Student: An arginine on a helix of the target, a bacterial DinB-like domain-containing protein, hydrogen-bonds to the backbone of our nanobody's CDR1 loop.

The target sequence is: MPSKTRRGGQPMQERPQNHEVPDYEKPYVGAVPDGDLLAILEGQQADMLGLLDTLAEEQLEFRYAPGKWSIRQVIGHVADNERILAYRLLRFARGDATELPGYDENLLVAEGPFTSWTRAQAAADYSAVRQATLTLLRGLRPEDWQREGVANGLRHSVLLLACVIAGHEKHHLNILRERYLRE

The starting binder is: EVQLVESGGRLVRTGGSLRLSCAASGFIFSILYMGWFRQAPGKEREVVAAILLVDGLAWHADFVKGRFTISRDNAKNTVYLQMNSLKPEDTAVYYCAAIDGEEWYKPGNYDYWGQGTQVTVSS

The predicted pose of the binder on its target:
């Protein structure tokens, strides 16, 4: 009886077609592995928290080159981006077609509290943001995933926004490992 | 200071193939993306493909998808553009470029540029 589960429905985990993805987000969408987006987000949460758990407080201040963010600021930026994209996702999923602005990531990091956070505070903020995203996604009806709006001047579906949340974090996890931790 | 040196541009026939190379040197550790741009006579410079250096994830413009492939060789600090099924409309000067920020799709955001290499596709 091996294939019954595929007959009854399409996975909500389809990926956006390339032409549906704004150019600047294509690398993020491309970073998302195959599989269930909620499981991917849960696994990436474990990865990020595990990375944080291995770091001394002093390591959180490290910048791999002049002008780059510290590790603490990168993690804060990931949470900020998730908050903003989940806000867009919520509105579009519920049929609110109001055009939504972009944001200035350098401004938000510069004005953010990240340099004053302990590891525990950074982990707490990141975890709270992720849990809010997961409960939002679990509540979506299948048809909600295809709903769209305009954000940052470009069309985004709910599905695309969820993919970008996962892919943007994966992008920064790869940078943390390759440039900051030299793994 | 980052330096980019392109090579490989030449005359090819329609349907032919060509591989461009871009060797990077200098203080390249801060660079996040490298990309290929092209500029045909009388047109604005446009992004052809870009690659994230840390993991090799790549983007290709729709007008070259399936025909062109960007790749990297970390050991040589080199990116490549494999160009297949060439058309006369691919005739342009091709530029390698590098950026240390996230806005890889806009030419105005790139800090480092190669000299350009001419690709000419004859009918």
């Amino acid at each position: 009886m091996p294939s019954k589960t595929r007959r009854g429905g399409q996975p909500m985990q389809e990926r956006p077609q390339n032409h549906e993805v704004p150019d600047y987000e294509k690398p993020y969408v491309g970073a998302v592995p195959d599989g269930d987006l909620l499981a991917i987000l849960e696994g990436q949460q474990a990865d990020m928290l595990g990375l944080l758990d291995t770091l001394a407080e002093e390591q959180l201040e490290f910048r791999y080159a002049p002008g780059k963010w510290s590790i603490r600021q990168v993690i804060g930026h990931v949470a900020d981006n998730e908050r903003i994209l989940a806000y867009r996702l919520l509105r579009f999923a519920r049929g609110d077609a109001t055009e939504l602005p972009g944001y200035d990531e350098n401004l938000l990091v510069a004005e953010g509290p990240f340099t004053s956070w302990t590891r525990a505070q950074a982990a707490a903020d990141y975890s709270a943001v992720r849990q809010a995203t997961l409960t939002l996604l679990r509540g979506l009806r299948p048809e909600d995933w295809q709903r769209e709006g305009v954000a940052n001047g470009l069309r985004h579906s709910v599905l695309l926004l969820a993919c970008v949340i996962a892919g943007h974090e994966k992008h920064h996890l790869n940078i943390l490992r390759e440039r900051y931790l030299r793994e | 200071e980052v330096q980019l040196v392109e090579s490989g541009g030449r005359l090819v026939r329609t349907g032919g193939s060509l591989r461009l190379s871009c060797a990077a040197s200098g203080f390249i550790f801060s660079i996040l993306y490298m990309g290929w741009f092209r500029q045909a006579p009388g047109k604005e410079r446009e992004v052809v493909a870009a690659i994230l250096l840390v993991d090799g994830l790549a983007w290709h413009a729709d007008f070259v998808k399936g025909r062109f492939t960007i790749s990297r060789d970390n050991a040589k600090n080199t990116v490549y553009l494999q160009m297949n099924s060439l058309k006369p409309e691919d005739t342009a000067v091709y530029y390698c470029a590098a950026i240390d920020g996230e806005e890889w799709y806009k030419p105005g955001n790139y800090d480092y540029w190669g000299q350009g290499t001419q690709v000419t596709v004859s009918s």

How should I read the comparisons?

Tutor: Every structure and every shift in binding is a prediction, not a measurement. That arginine is Arg179, with each chain numbered sequentially rather than by an antibody scheme. Each candidate is compared with the working design, the best so far.

Student: What happens with S30G in CDR1 and D100Y in CDR3?

Tutor: The candidate ranks lower. Binder Ser30 only grazes the target, while Asp100 makes a backbone hydrogen bond with target Lys68. The pair leaves no reliable pose, and neither replacement can be blamed alone.

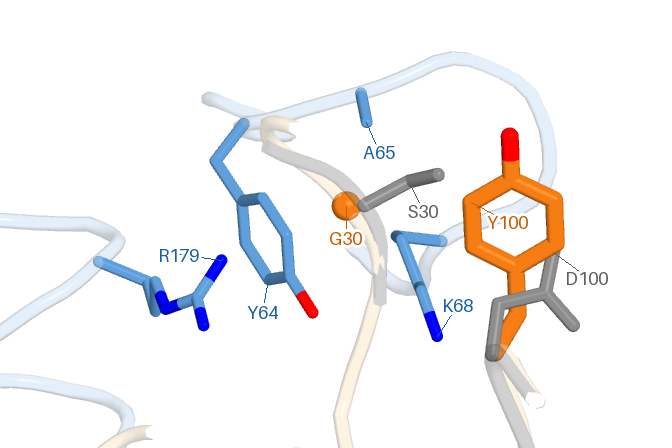
S30G and D100Y near target Tyr64, Lys68 and Arg179, with old side chains gray, new ones orange and target residues blue. These views use one predicted model apiece and draw its polar contacts as dashes; the text follows the consensus of the predictions, so the two can differ.

Student: And S30W by itself?

Tutor: Predicted affinity decreases. The binder's placement becomes uncertain, but tryptophan may be too large for serine's spot beside target Tyr64, Ala65 and Lys68.

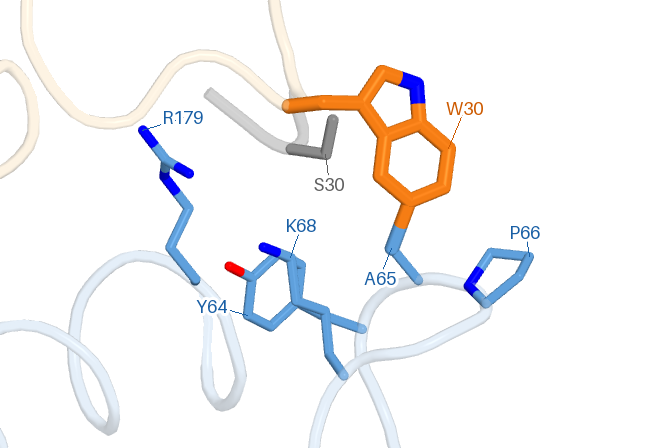
S30W beside target Tyr64, Ala65, Pro66 and Lys68.

Student: What about Y33R, also in CDR1?

Tutor: It ranks worse. The tyrosine lightly brushes target Pro27 and His171, and arginine yields no dependable complex. A flexible, charged chain may suit those rings less well.

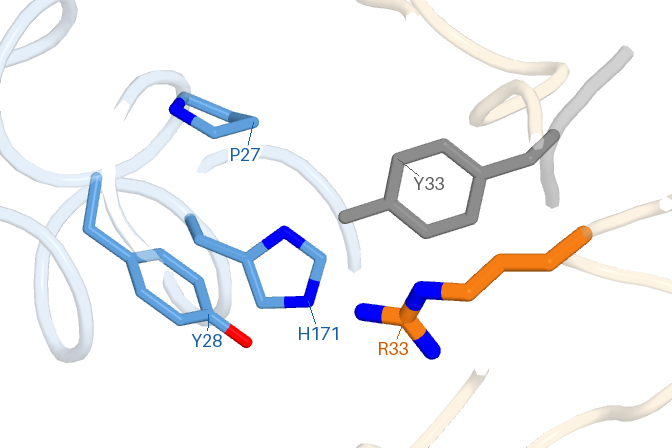
Y33R with target Pro27, Tyr28 and His171.

Student: How does V54H fare in CDR2?

Tutor: It is inferior by the score. The valine nestles against target Ile175, Glu178 and Arg179. Histidine gives no trustworthy pose, perhaps because a larger, polar ring fits poorly against that helix.

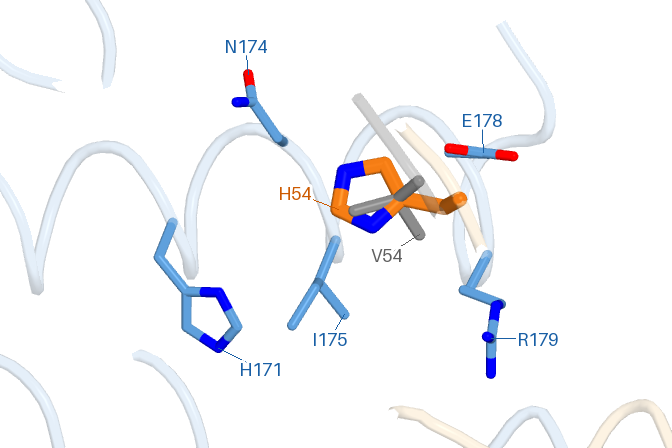
V54H against target Asn174, Ile175, Glu178 and Arg179.

Student: And L52F, in the same loop?

Tutor: Predicted binding is far stronger, and this becomes the working design. Leucine rests on target His171, whereas phenylalanine also reaches Ile175, so its broad ring probably covers the helix better. Binder Phe27 also gains contact with target Pro66.

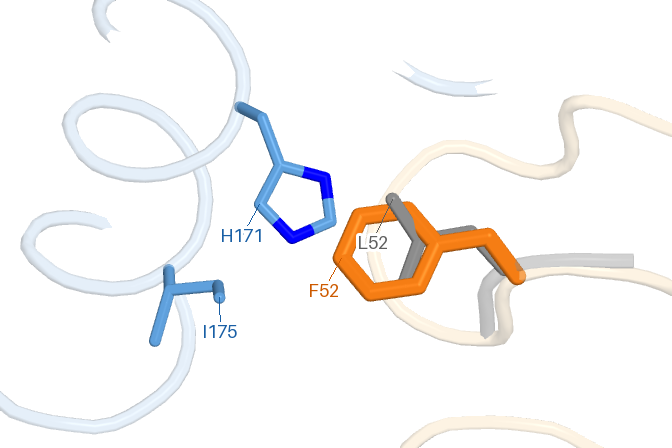
L52F with target His171 and Ile175.

Student: What comes of S30Q with F52S?

Tutor: That candidate ranks far lower. In the working design, Ser30 now makes a backbone hydrogen bond with target Lys68, which glutamine loses. Binder Ser52 has no stable contact where phenylalanine covered target His171 and Ile175. Either loss could matter, despite new packing between binder Trp104 and target Tyr24.

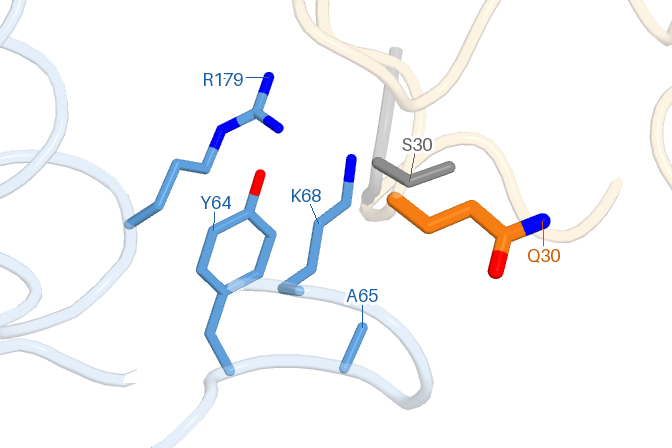
S30Q near target Tyr64, Ala65, Lys68 and Arg179.

Student: What about W59Q in CDR2 with E102A in CDR3?

Tutor: Predicted affinity decreases sharply. Binder Trp59 lies against target Lys26, and binder Glu102 both touches and hydrogen-bonds to target His171. Alanine cannot make that side-chain bond, but without a credible pose, and with both changed, the cause stays open.

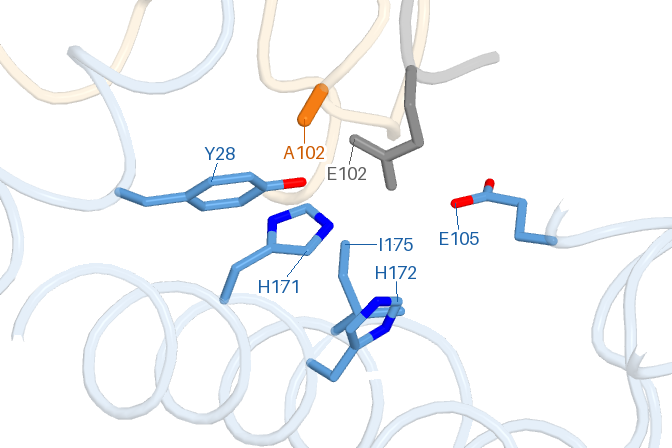
E102A among target Tyr28, His171, His172 and Ile175.

Student: And W59R alone?

Tutor: It is far inferior by the score, with no settled binding geometry. Tryptophan offers a flat surface to the hydrocarbon stem of target Lys26, whereas arginine may repel its positive tip.

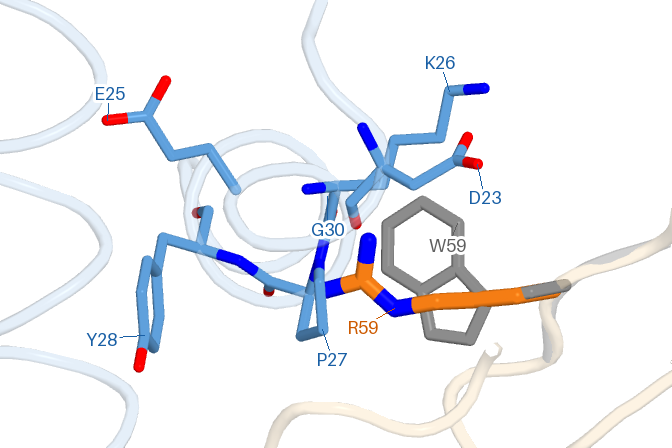
W59R, laid onto the earlier design's pose, near target Asp23, Lys26 and Pro27.

Student: How do V54W and D100R do together?

Tutor: They rank far worse, and the binder cannot be placed reliably. Tryptophan may crowd the valine's seat on target Asn174, Ile175, Glu178 and Arg179. Arginine would put positive charge where aspartate meets target Lys68. Their effects cannot be separated here.

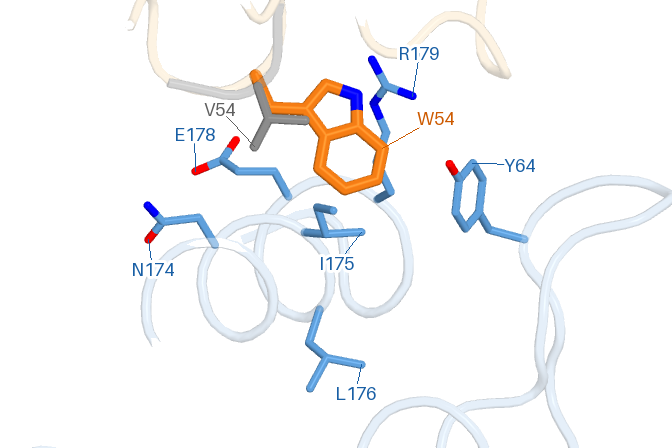
V54W, laid onto the earlier design's pose, near target Ile175, Glu178 and Arg179.

Student: What does S30T do?

Tutor: Predicted binding is weaker. Threonine keeps the backbone hydrogen bond with target Lys68, and binder Trp59 gains contact with target Asp23, so the contacts don't explain the decline.

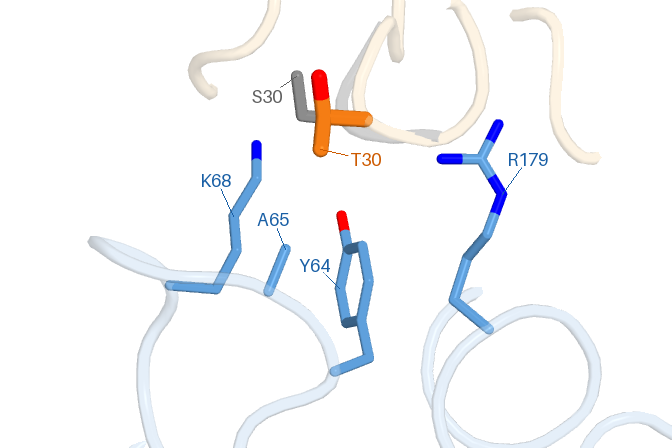
S30T beside target Tyr64, Ala65, Lys68 and Arg179.

Student: And V54Y?

Tutor: It ranks far lower, with no convincing pose in place of valine's fit along the target helix. Histidine, tryptophan and tyrosine at this position all appear in poorer candidates, suggesting too little room for a ring.

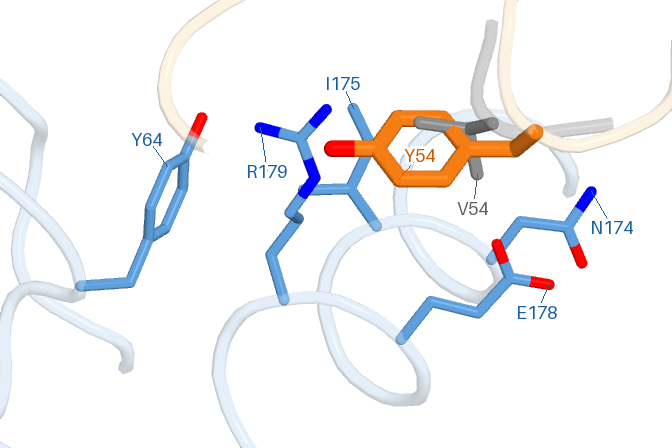
V54Y against target Asn174, Ile175, Glu178 and Arg179.

Student: How does Y33T compare?

Tutor: It is inferior by the score. In the working design Tyr33 leans on target Pro27, while threonine makes no lasting contact. Binder Phe52 trades target Ile175 for Pro27 and Tyr28, and binder Leu57 leaves target Gly30. A new hydrogen bond from binder Asp55 to target His171 apparently does not compensate.

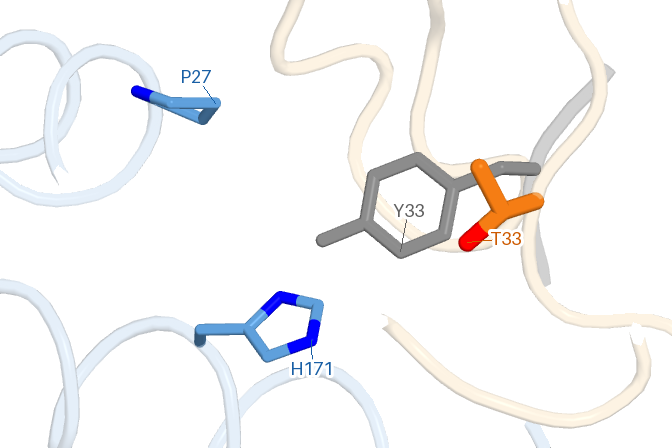
Y33T with target Pro27 and His171.

Student: And Y33I?

Tutor: Predicted affinity decreases greatly. Isoleucine also loses target Pro27, and binder Phe52 again moves from Ile175 to that proline, although binder Glu102 gains a hydrogen bond to target Tyr28. Tyrosine may help hold Phe52 in position. Why isoleucine costs more than threonine is unclear.

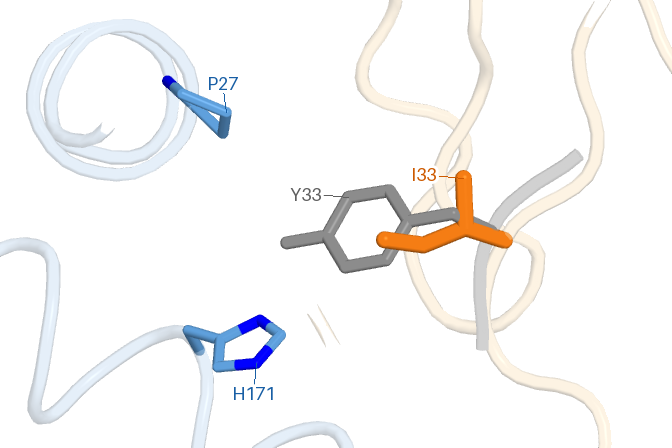
Y33I with target Pro27 and His171.

Student: What about W104L in CDR3?

Tutor: It ranks far worse. Tryptophan spans target Asp23 and Pro27; leucine touches Pro27, Tyr28 and His171, with a backbone hydrogen bond to Tyr28. Other contacts appear, including a salt bridge from binder Asp100 to target Lys68. But binder Glu102 loses target His171, and binder Val54 loses target Ile175. The new contacts seem a poor trade for that grip on the helix.

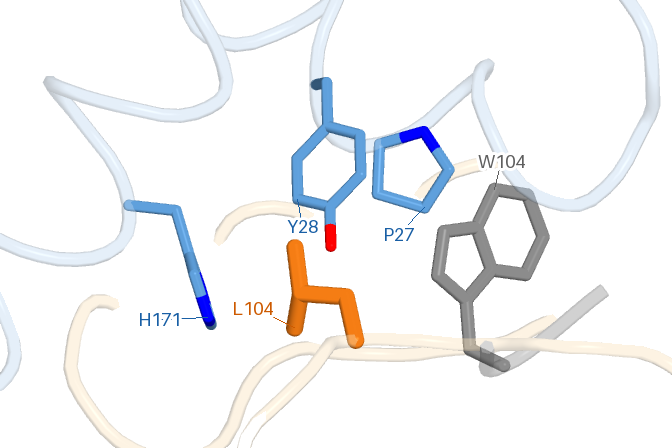
W104L, with the old binder laid onto the new pose, near target Pro27, Tyr28 and His171.

Student: What happens with L57I in CDR2 and N109E in CDR3?

Tutor: The candidate ranks higher, and both replacements enter the working design. Leucine touches target Gly30, and isoleucine adds Ala31. Binder Trp59 gains packing and a hydrogen bond with target Asp23, and binder Phe27 reaches target Ala65. Binder position 109 makes no consistent contact either way. Isoleucine's branching may suit those small target residues, but neither replacement is isolated.

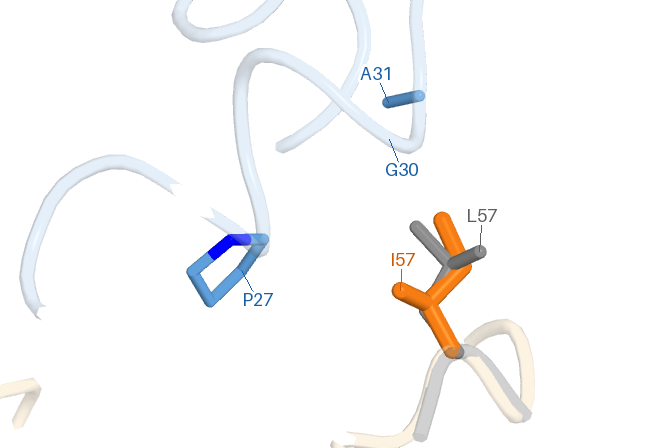
L57I beside target Pro27, Gly30 and Ala31.

Student: And I57F?

Tutor: Predicted affinity increases, so phenylalanine is carried forward. Its contacts shift from target Gly30 and Ala31 to Lys26 and Pro27, while binder Trp59 lets go of target Asp23 and Lys26. Aromatic rings sit well on proline and on lysine's stem, so Phe57 may be taking over the tryptophan's role.

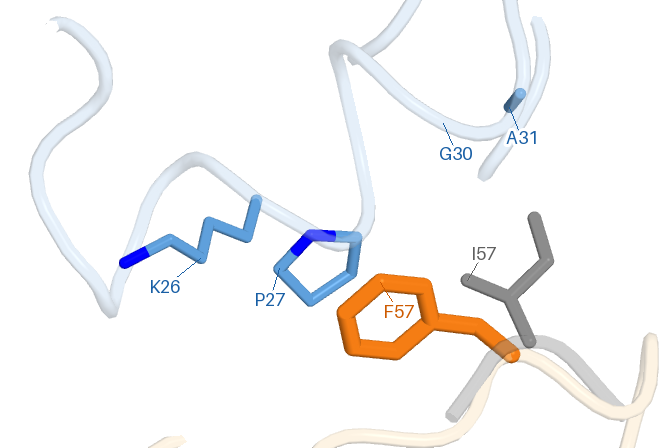
I57F with target Lys26, Pro27, Gly30 and Ala31.

Student: How about I31Y with L32I in CDR1?

Tutor: Predicted binding is much weaker, and no clear pose emerges. Binder Ile31 makes a backbone hydrogen bond with target Arg179, while binder Leu32 only skims the surface. Either replacement might distort the loop that presents that backbone.

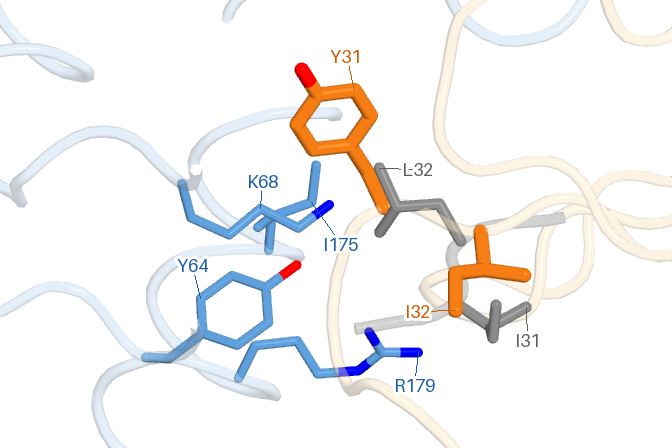
I31Y and L32I, laid onto the earlier design's pose, near target Tyr64, Lys68 and Arg179.

Student: What does F29Y do in that loop?

Tutor: It ranks about the same, so the working design keeps phenylalanine. Tyrosine retains the backbone hydrogen bond with target Arg179 but loses the packing against Tyr64, Arg179 and Arg182. Binder Tyr33 regains contact with target Pro27, which might offset that loss.

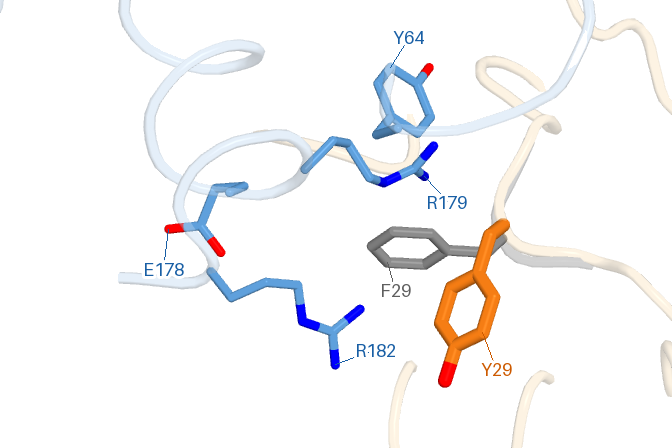
F29Y among target Tyr64, Glu178, Arg179 and Arg182.

Student: Which design is best overall?

Tutor: The one carrying L52F, L57F and N109E. It ranks far better than the start, and its interface is confidently predicted.

Its sequence is: EVQLVESGGRLVRTGGSLRLSCAASGFIFSILYMGWFRQAPGKEREVVAAIFLVDGFAWHADFVKGRFTISRDNAKNTVYLQMNSLKPEDTAVYYCAAIDGEEWYKPGEYDYWGQGTQVTVSS

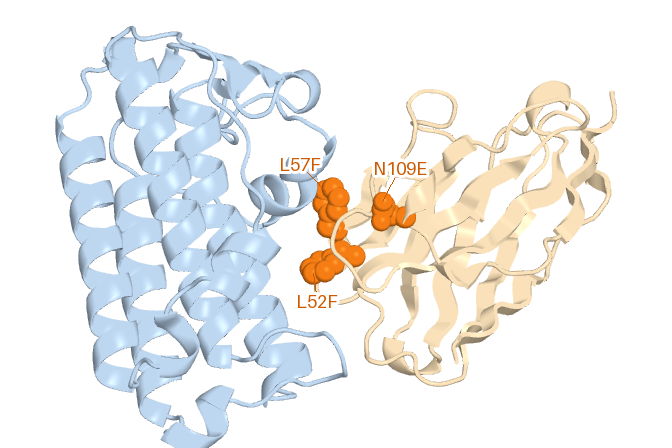
The whole final complex, with the target pale blue, the binder pale orange and side chains that differ from the start as orange spheres.

Student: So what does this target want from a binder?

Tutor: The predictions favor nonpolar side chains of matching size along the target helix from His171 to Arg179: an aromatic ring at binder position 52 and a compact valine at 54, with binder Glu102 hydrogen-bonding to His171. On the target stretch from Asp23 to Pro27, they favor the binder's aromatic Phe57, Trp104 and Tyr105.

Backbone hydrogen bonds tie binder Phe29 and Ile31 to target Arg179, and binder Ser30 and Asp100 to target Lys68. Binder position 29 tolerates tyrosine, while 30 does best as serine.

In the binder, the predictions argue against rings at 54, arginine at 33 or 59, and smaller side chains at 33 or 104. They also disfavor gaining new contacts at the expense of the hold on target His171 and Ile175.